Q: The target is the bacterial ribosomal silencing factor RsfS: MMELDRIVELIIEKKGFDIVIIELKGITSIADYFILASGWTTEHLIAIAENIEKEFEPFREDGRGSKWLSLDYVDIIVHLFTKEAREFYDLEGFWIKAPQKKILLEV

The starting minibinder is: MKSKSEEEFLEIFSKLLEKIIILVEKLVNSPDKKEILKEFEELEEKIERLANSTENELFKEGFDFLIAYSESNIKKVKIKKKQ

Backbone model:
């Protein structure tokens, strides 16, 4: 899925980190993929979101200015968290039975 | 680690999220959507009351996410193509 890879690139471009892809296709109908990423501040989450929005207009955006910002691209949902919110909500744990892939930066 | 109130919130949050997912599956698979949409409305009203009853920023943001997520999924069922 080309959008998936490009969205990850846009997150990395604005220094988002701890990027995880959760594959939901075949498990539930709510989405095909979640992309989870972290930022340092709520303003950092906005900067990441705006970089993605330059290329992909979301079906819905929620949580602008909060510790949890989401961009809904229908088949792909991007979840941007501050570190505190990422650890607190633990969506990775909620979806523990789904395949999950951590994106490693190539050096 | 997490306080007692944080543990209580996360238990409620997880149960509400599971209910939304179940209702989405019902909405996708059911020919009679009216009763399921009423269930969504009732669930969203409950979540909204929970969001309004807390001063904890993380709890409020979590409940706000659940409402937005629920509404987003309802709209998506209207536009998803059948295969």
């Amino acid at each position: 899925m080309m959008e998936l890879d490009r969205i990850v690139e846009l997150i990395i471009e604005k220094k988002g980190f701890d990027i995880v892809i959760i594959e939901l296709k075949g498990i539930t109908s709510i989405a095909d993929y979640f992309i989870l990423a972290s930022g340092w501040t709520t303003e950092h989450l906005i900067a990441i979101a705006e970089n993605i929005e330059k290329e992909f207009e979301p079906f819905r955006e929620d949580g602008r200015g909060s510790k949890w910002l989401s961009l809904d691209y229908v088949d792909i949902i991007v979840h941007l968290f501050t570190k505190e919110a990422r650890e607190f909500y633990d969506l990775e744990g909620f979806w523990i039975k789904a395949p999950q892939k951590k994106i490693l930066l190539e050096v | 680690m997490k306080s007692k109130s944080e543990e209580e919130f996360l238990e409620i949050f997880s149960k509400l999220l599971e209910k939304i997912i179940i209702l989405v599956e019902k909405l996708v698979n059911s020919p009679d959507k009216k009763e399921i949409l009423k269930e969504f409305e009732e669930l969203e009203e409950k979540i909204e009351r929970l969001a309004n009853s807390t001063e904890n920023e993380l709890f409020k943001e979590g409940f706000d996410f659940l409402i937005a997520y629920s509404e987003s999924n309802i709209k998506k069922v209207k536009i998803k193509k059948k295969q």

A: All structures and outcomes here are model predictions, untested by experiment.

Q: Rate L10->D + S14->K + N73->L as a change to binding.

A: Beneficial, the model predicts, so this becomes the working design. In binder helix 3, L73 rests against target I30, which asparagine only grazed, plausibly a better hydrophobic match. In helix 1, K14 keeps serine's contact with target F94, while D10 gives up target F88. No mutation can yet take individual credit.

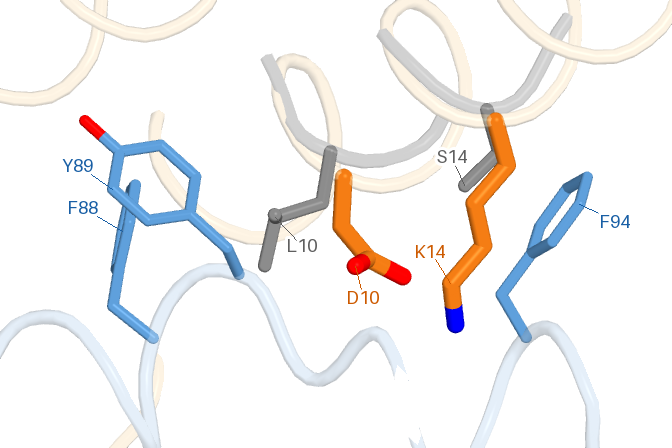
S14->K and L10->D near target F88, Y89 and F94, with old side chains gray, new ones orange and target residues blue. In every panel, a dashed line is a polar contact in that particular model; the description keeps to bonds found in a majority of the models.

Q: Which way would L58->H + A68->P + K75->R move binding?

A: Sharply downward, by prediction. In helix 3, H58 keeps target F88 but loses leucine's packing with K67, E84 and Y89. P68 pulls back from target D62 and may distort the helix. R75, like lysine, leaves a positive charge near target R60.

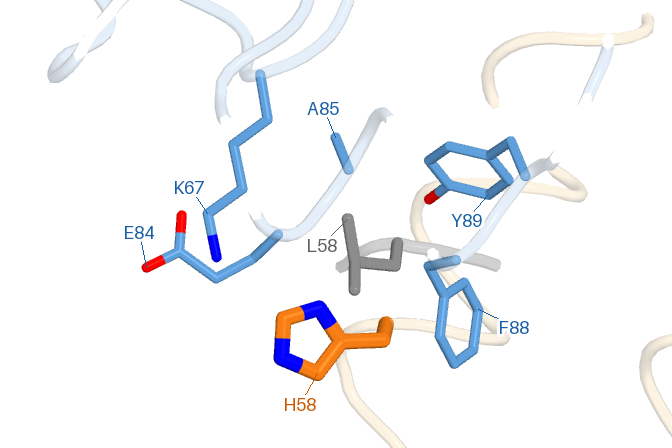
L58->H near target K67, E84, F88 and Y89.

Q: Would L17->R + A68->R + K76->Q + I79->M loosen the binder's grip?

A: Yes, considerably, in the model, and the pose shifts. Q76 loses lysine's salt bridge with target D72 and hydrogen bond to the V74 backbone, while M79 stays on target F59. R17 gains a salt bridge with target D90 and R68 bonds to the target's W68 backbone, apparently without compensating.

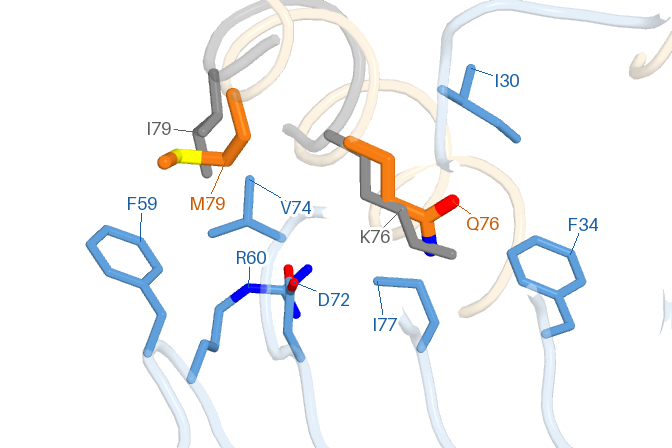
K76->Q and I79->M near target F59, D72, V74 and I77, with the old binder laid onto the new pose.

Q: How do you rate I21->Y + L58->E + F65->I + L73->Y?

A: Very harmful, most likely; no reliable pose emerges. Binder I21 and L73 lay against target I30, L58 against F88 and Y89, and F65 against W68 and H79. Resizing these hydrophobic side chains or adding charge could spoil the fit, but the culprit is unclear.

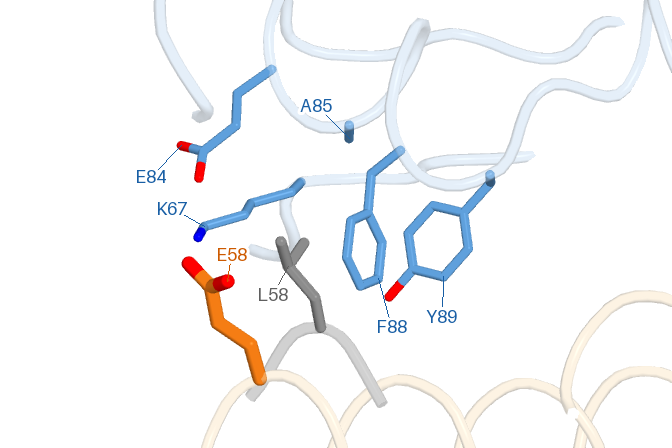
L58->E near target K67, E84, F88 and Y89.

Q: Where would L17->Q + L58->Y + L73->R take binding?

A: Far downward, the model suggests, with no dependable placement. The leucines met target F94, F88 and I30, respectively, and more polar or bulkier replacements may suit those nonpolar surfaces poorly.

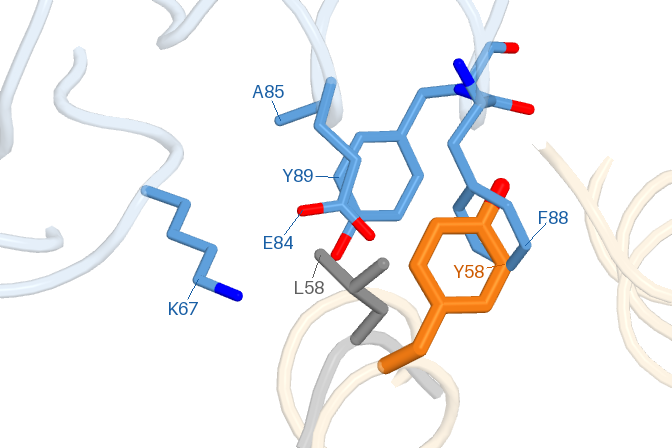
L58->Y near target E84, F88 and Y89, with the variant laid onto the earlier pose.

Q: Would D10->L cost any grip?

A: No, predicted grip stays about the same, and the working design keeps D10. Leucine touches target F88 and Y89, while binder L58 loses target E84. Since this reversal matters little, the first candidate's gain probably came from K14, L73 or both.

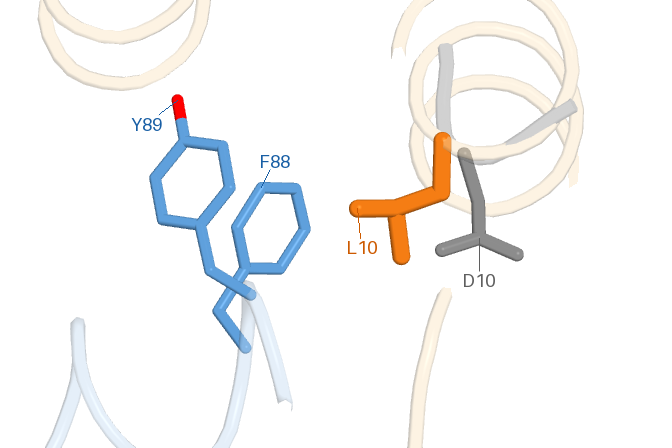
D10->L beside target F88 and Y89.

Q: Rate L17->F as a change to binding.

A: Beneficial, most likely, and it joins the working design. Leucine at this helix 1 site reached target F94; phenylalanine reaches F34 too. The larger ring seems to fill the hydrophobic space better, even though binder E71 loses its salt bridge with target R60.

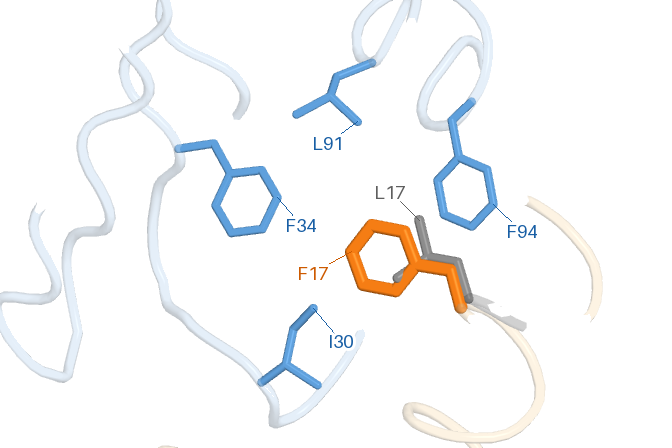
L17->F near target I30, F34, L91 and F94.

Q: In what direction, if any, would Y69->K move binding?

A: Steeply downward, by prediction, leaving no trustworthy pose. From helix 3, tyrosine nestled against target I30, F34 and I77 and hydrogen-bonded to the I30 backbone. Lysine presumably fails because it removes the ring and brings charge into an oily pocket.

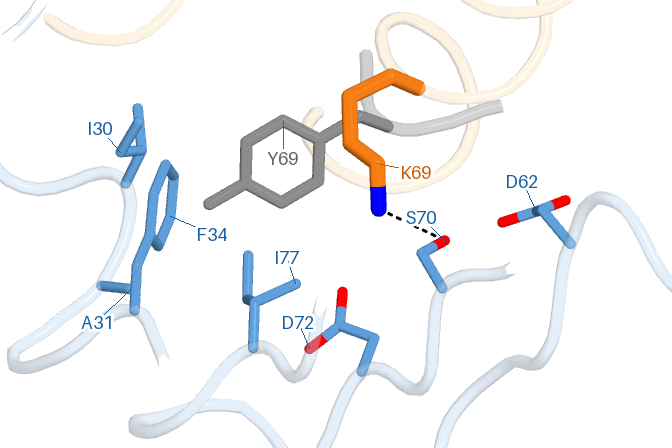
Y69->K near target I30, F34 and I77.

Q: Would a K14->M + F17->A + D64->G variant lose its hold?

A: Yes, a severe loss is predicted, and its placement is uncertain. Alanine cannot span target F34 and F94 as F17 did. Binder D64 only skimmed target D62, but glycine could weaken helix 3. The effect of replacing K14, which leaned on target F94, cannot be separated.

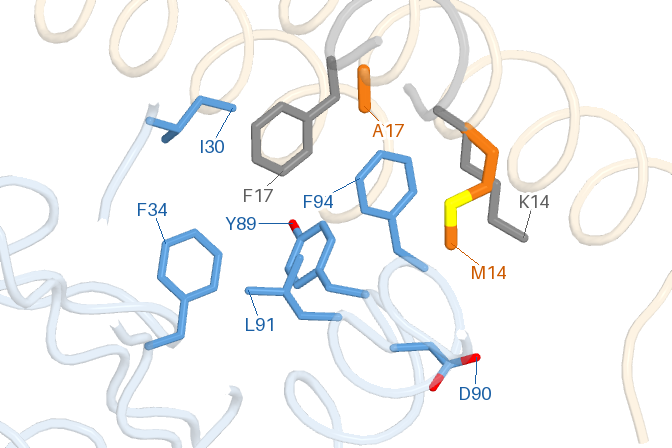
F17->A and K14->M near target F34, Y89 and F94.

Q: What is your rating of E61->W + A68->R + K75->R + K80->N?

A: Strongly harmful, the model predicts. Along helix 3, W61 reaches target W68 and Y89 but forfeits glutamate's bond to the K67 backbone. R68 forms a salt bridge with target D62, R75 leaves target F59, and position 80 remains peripheral. Binder G62 also loses its backbone bond to target Y89, so the added bulk may unsettle the helix.

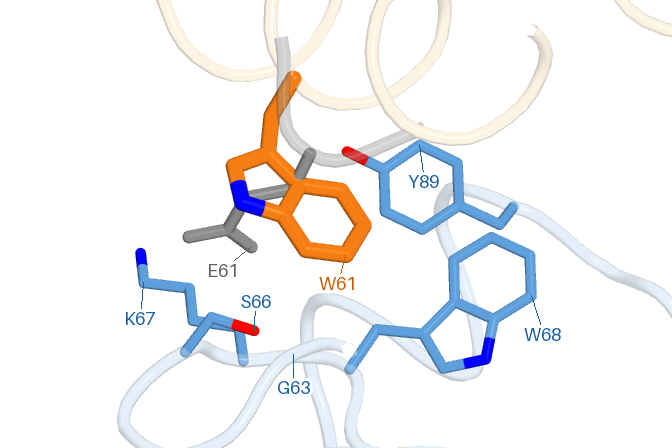
E61->W near target S66, K67, W68 and Y89.

Q: Which way does binding go with F17->L + V24->A + E44->V + S70->A?

A: Downward, in the prediction. L17 loses target F34, fitting the earlier preference for phenylalanine, and A24 retreats from target I30. Binder Y69 also loses its hydrogen bond and its contact with target F34. Binder positions 44 and 70 have no lasting target contact either way.

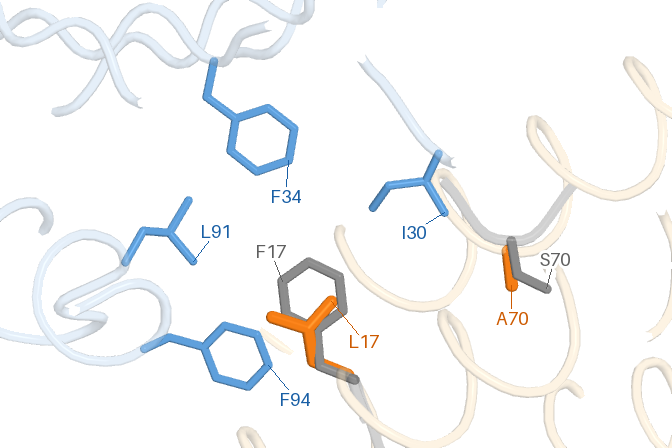
F17->L and S70->A, with target I30, F34 and F94.

Q: Would F17->Q + A68->Y + I79->Y weaken the grip?

A: Yes, markedly, according to the model. Q17 keeps target F94 but loses F34, leaving a polar group at a hydrophobic site. Y68 still meets target D62, and Y79 adds target V74 to F59, apparently too little to make up the loss.

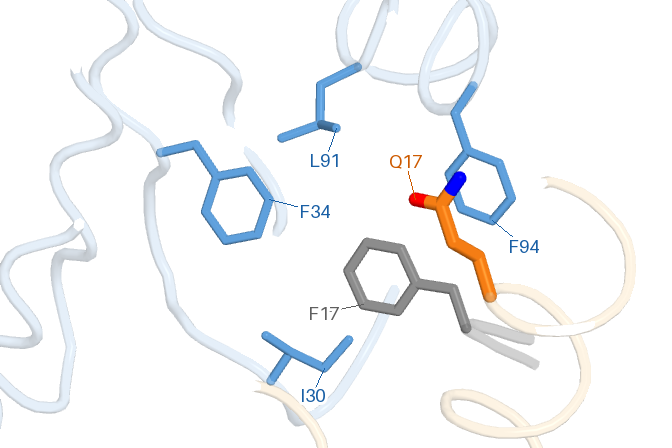
F17->Q near target I30, F34 and F94.

Q: Rate Y69->F as a change to binding.

A: Neutral, most likely, so the working design keeps tyrosine. Phenylalanine stays against target I30 and I77, losing F34 and the backbone hydrogen bond. Given the lysine result, the ring seems more important than the hydroxyl.

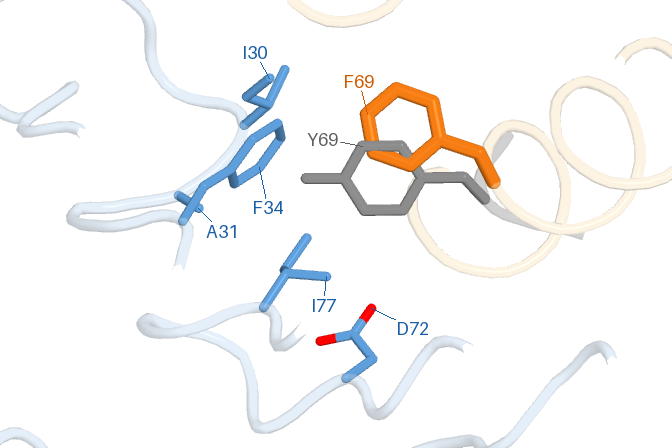
Y69->F near target I30, F34 and I77.

Q: How would E18->S + E25->D + F59->L + Y69->F shift binding?

A: Far downward, by prediction. Binder D25 preserves the hydrogen bonds to target T28 and S29, and binder L59 still meets target F88. However, S18 slips away from target F94, and F69 now only brushes target I30, F34 and I77. Y69->F was tolerated alone, so the other mutations or their combination are probably responsible.

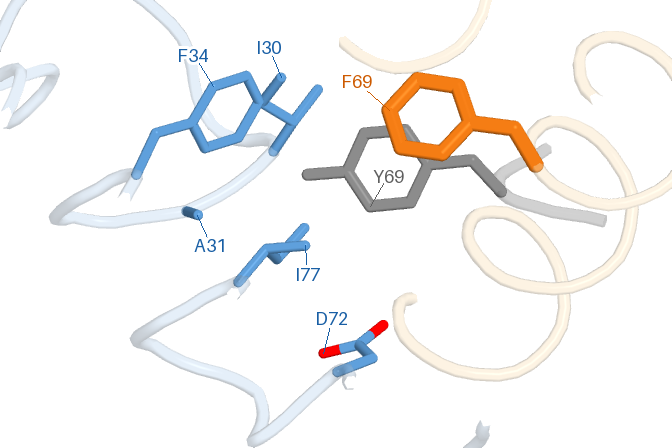
Y69->F near target I30, F34 and I77.

Q: Would the binder lose grip with S72->E?

A: Yes, a large loss is predicted, with no convincing pose. This helix 3 serine lies just off target F59, R60 and D72. Glutamate may be too long for the space and repelled by D72, despite the positive R60 nearby.

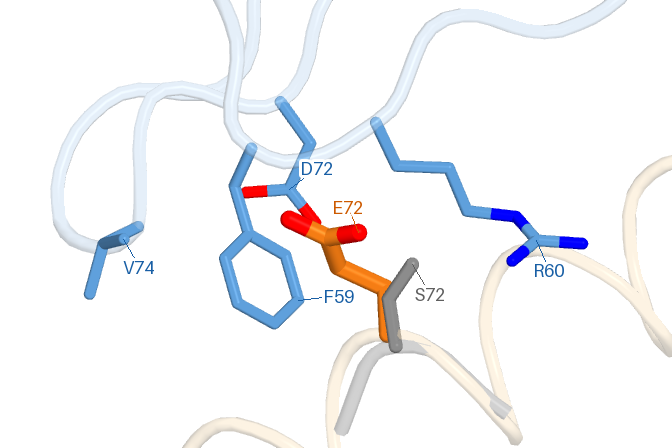
S72->E near target F59, R60 and D72, with the variant laid onto the earlier pose.

Q: How does F9->W + V24->L + E25->N + E61->L rate?

A: Very harmful, most likely, and the model cannot place it reliably. Binder F9 rested on target F88 and Y89, and V24 on I30, so larger replacements may crowd them. Binder E25 hydrogen-bonded to target T28 and S29, and E61 to the K67 backbone, a bond leucine's side chain cannot make. The causes remain entangled.

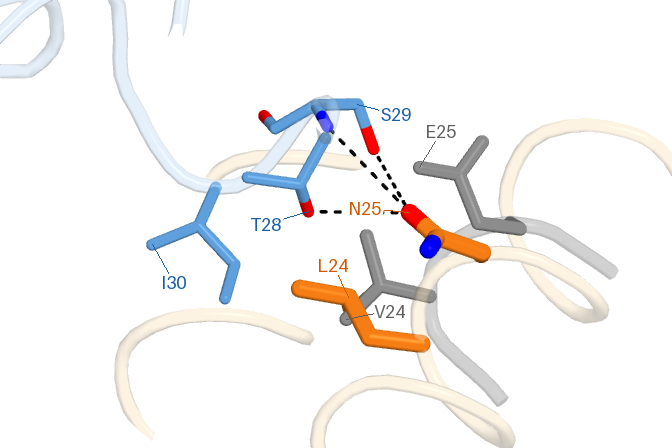
E25->N and V24->L near target T28, S29 and I30.

Q: In what direction would E6->R + D10->L + E18->S + E71->N move binding?

A: Upward, the model predicts, making this the working design. In helix 1, R6 keeps the contact with target F88 and adds hydrogen bonds to the E87 and F88 backbone, whose carbonyls suit arginine's donors. L10 meets target Y89, S18 eases off target F94, and position 71 stays clear of the target. R6 is a plausible contributor, though never tested alone.

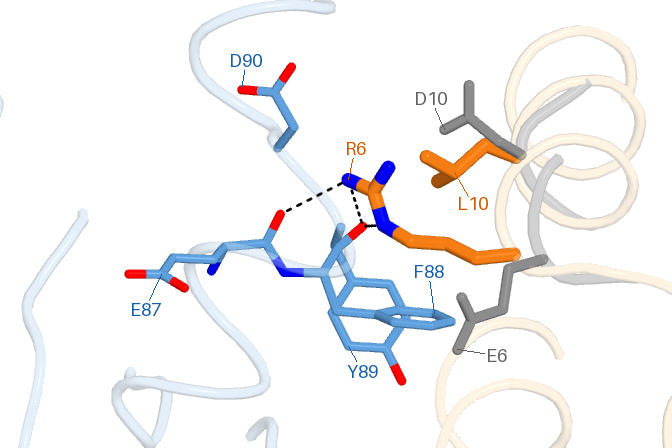
E6->R and D10->L near target E87, F88 and Y89.

Q: Which design is best overall, and what does this target want?

A: That last candidate, predicted to be far better than the start, with a confidently modelled interface. It carries E6->R, S14->K, L17->F, E18->S, E71->N and N73->L, with L10 restored.

Its sequence is: MKSKSREEFLEIFKKLFSKIIILVEKLVNSPDKKEILKEFEELEEKIERLANSTENELFKEGFDFLIAYSNSLIKKVKIKKKQ

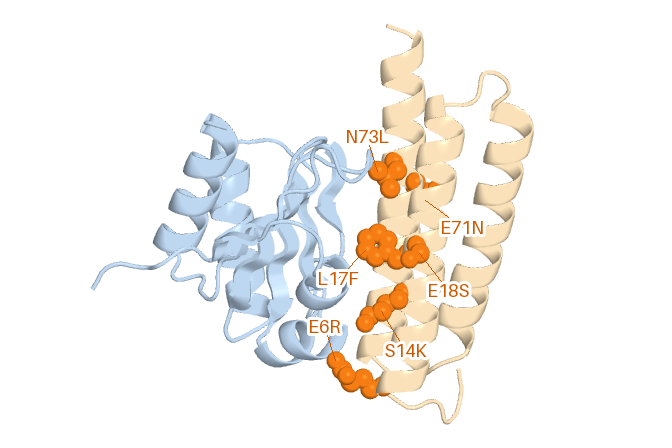
The final complex, with the target pale blue, the binder pale orange and side chains that differ from the start as orange spheres.

The predictions favor hydrophobic coverage of target I30, F34 and F94 from binder helices 1 and 3. The clearest evidence supports phenylalanine at binder position 17 and an aromatic ring at 69, with I21, V24 and L73 alongside. The best design also keeps F9 and L58 against target F88 and Y89, and F65 against target W68, although those positions only changed in groups.

Around this core, the predictions favor a small residue at binder position 72 and are consistent with keeping polar partners: binder R6 for the target's E87 and F88 backbone, E25 for S29, E61 for the K67 backbone and K76 for D72. Binder position 10 is forgiving. They disfavor lysine at 69 and glutamate at 72 and, less directly, small or polar residues at 17, replacements for L58, and proline or bulky residues at 68.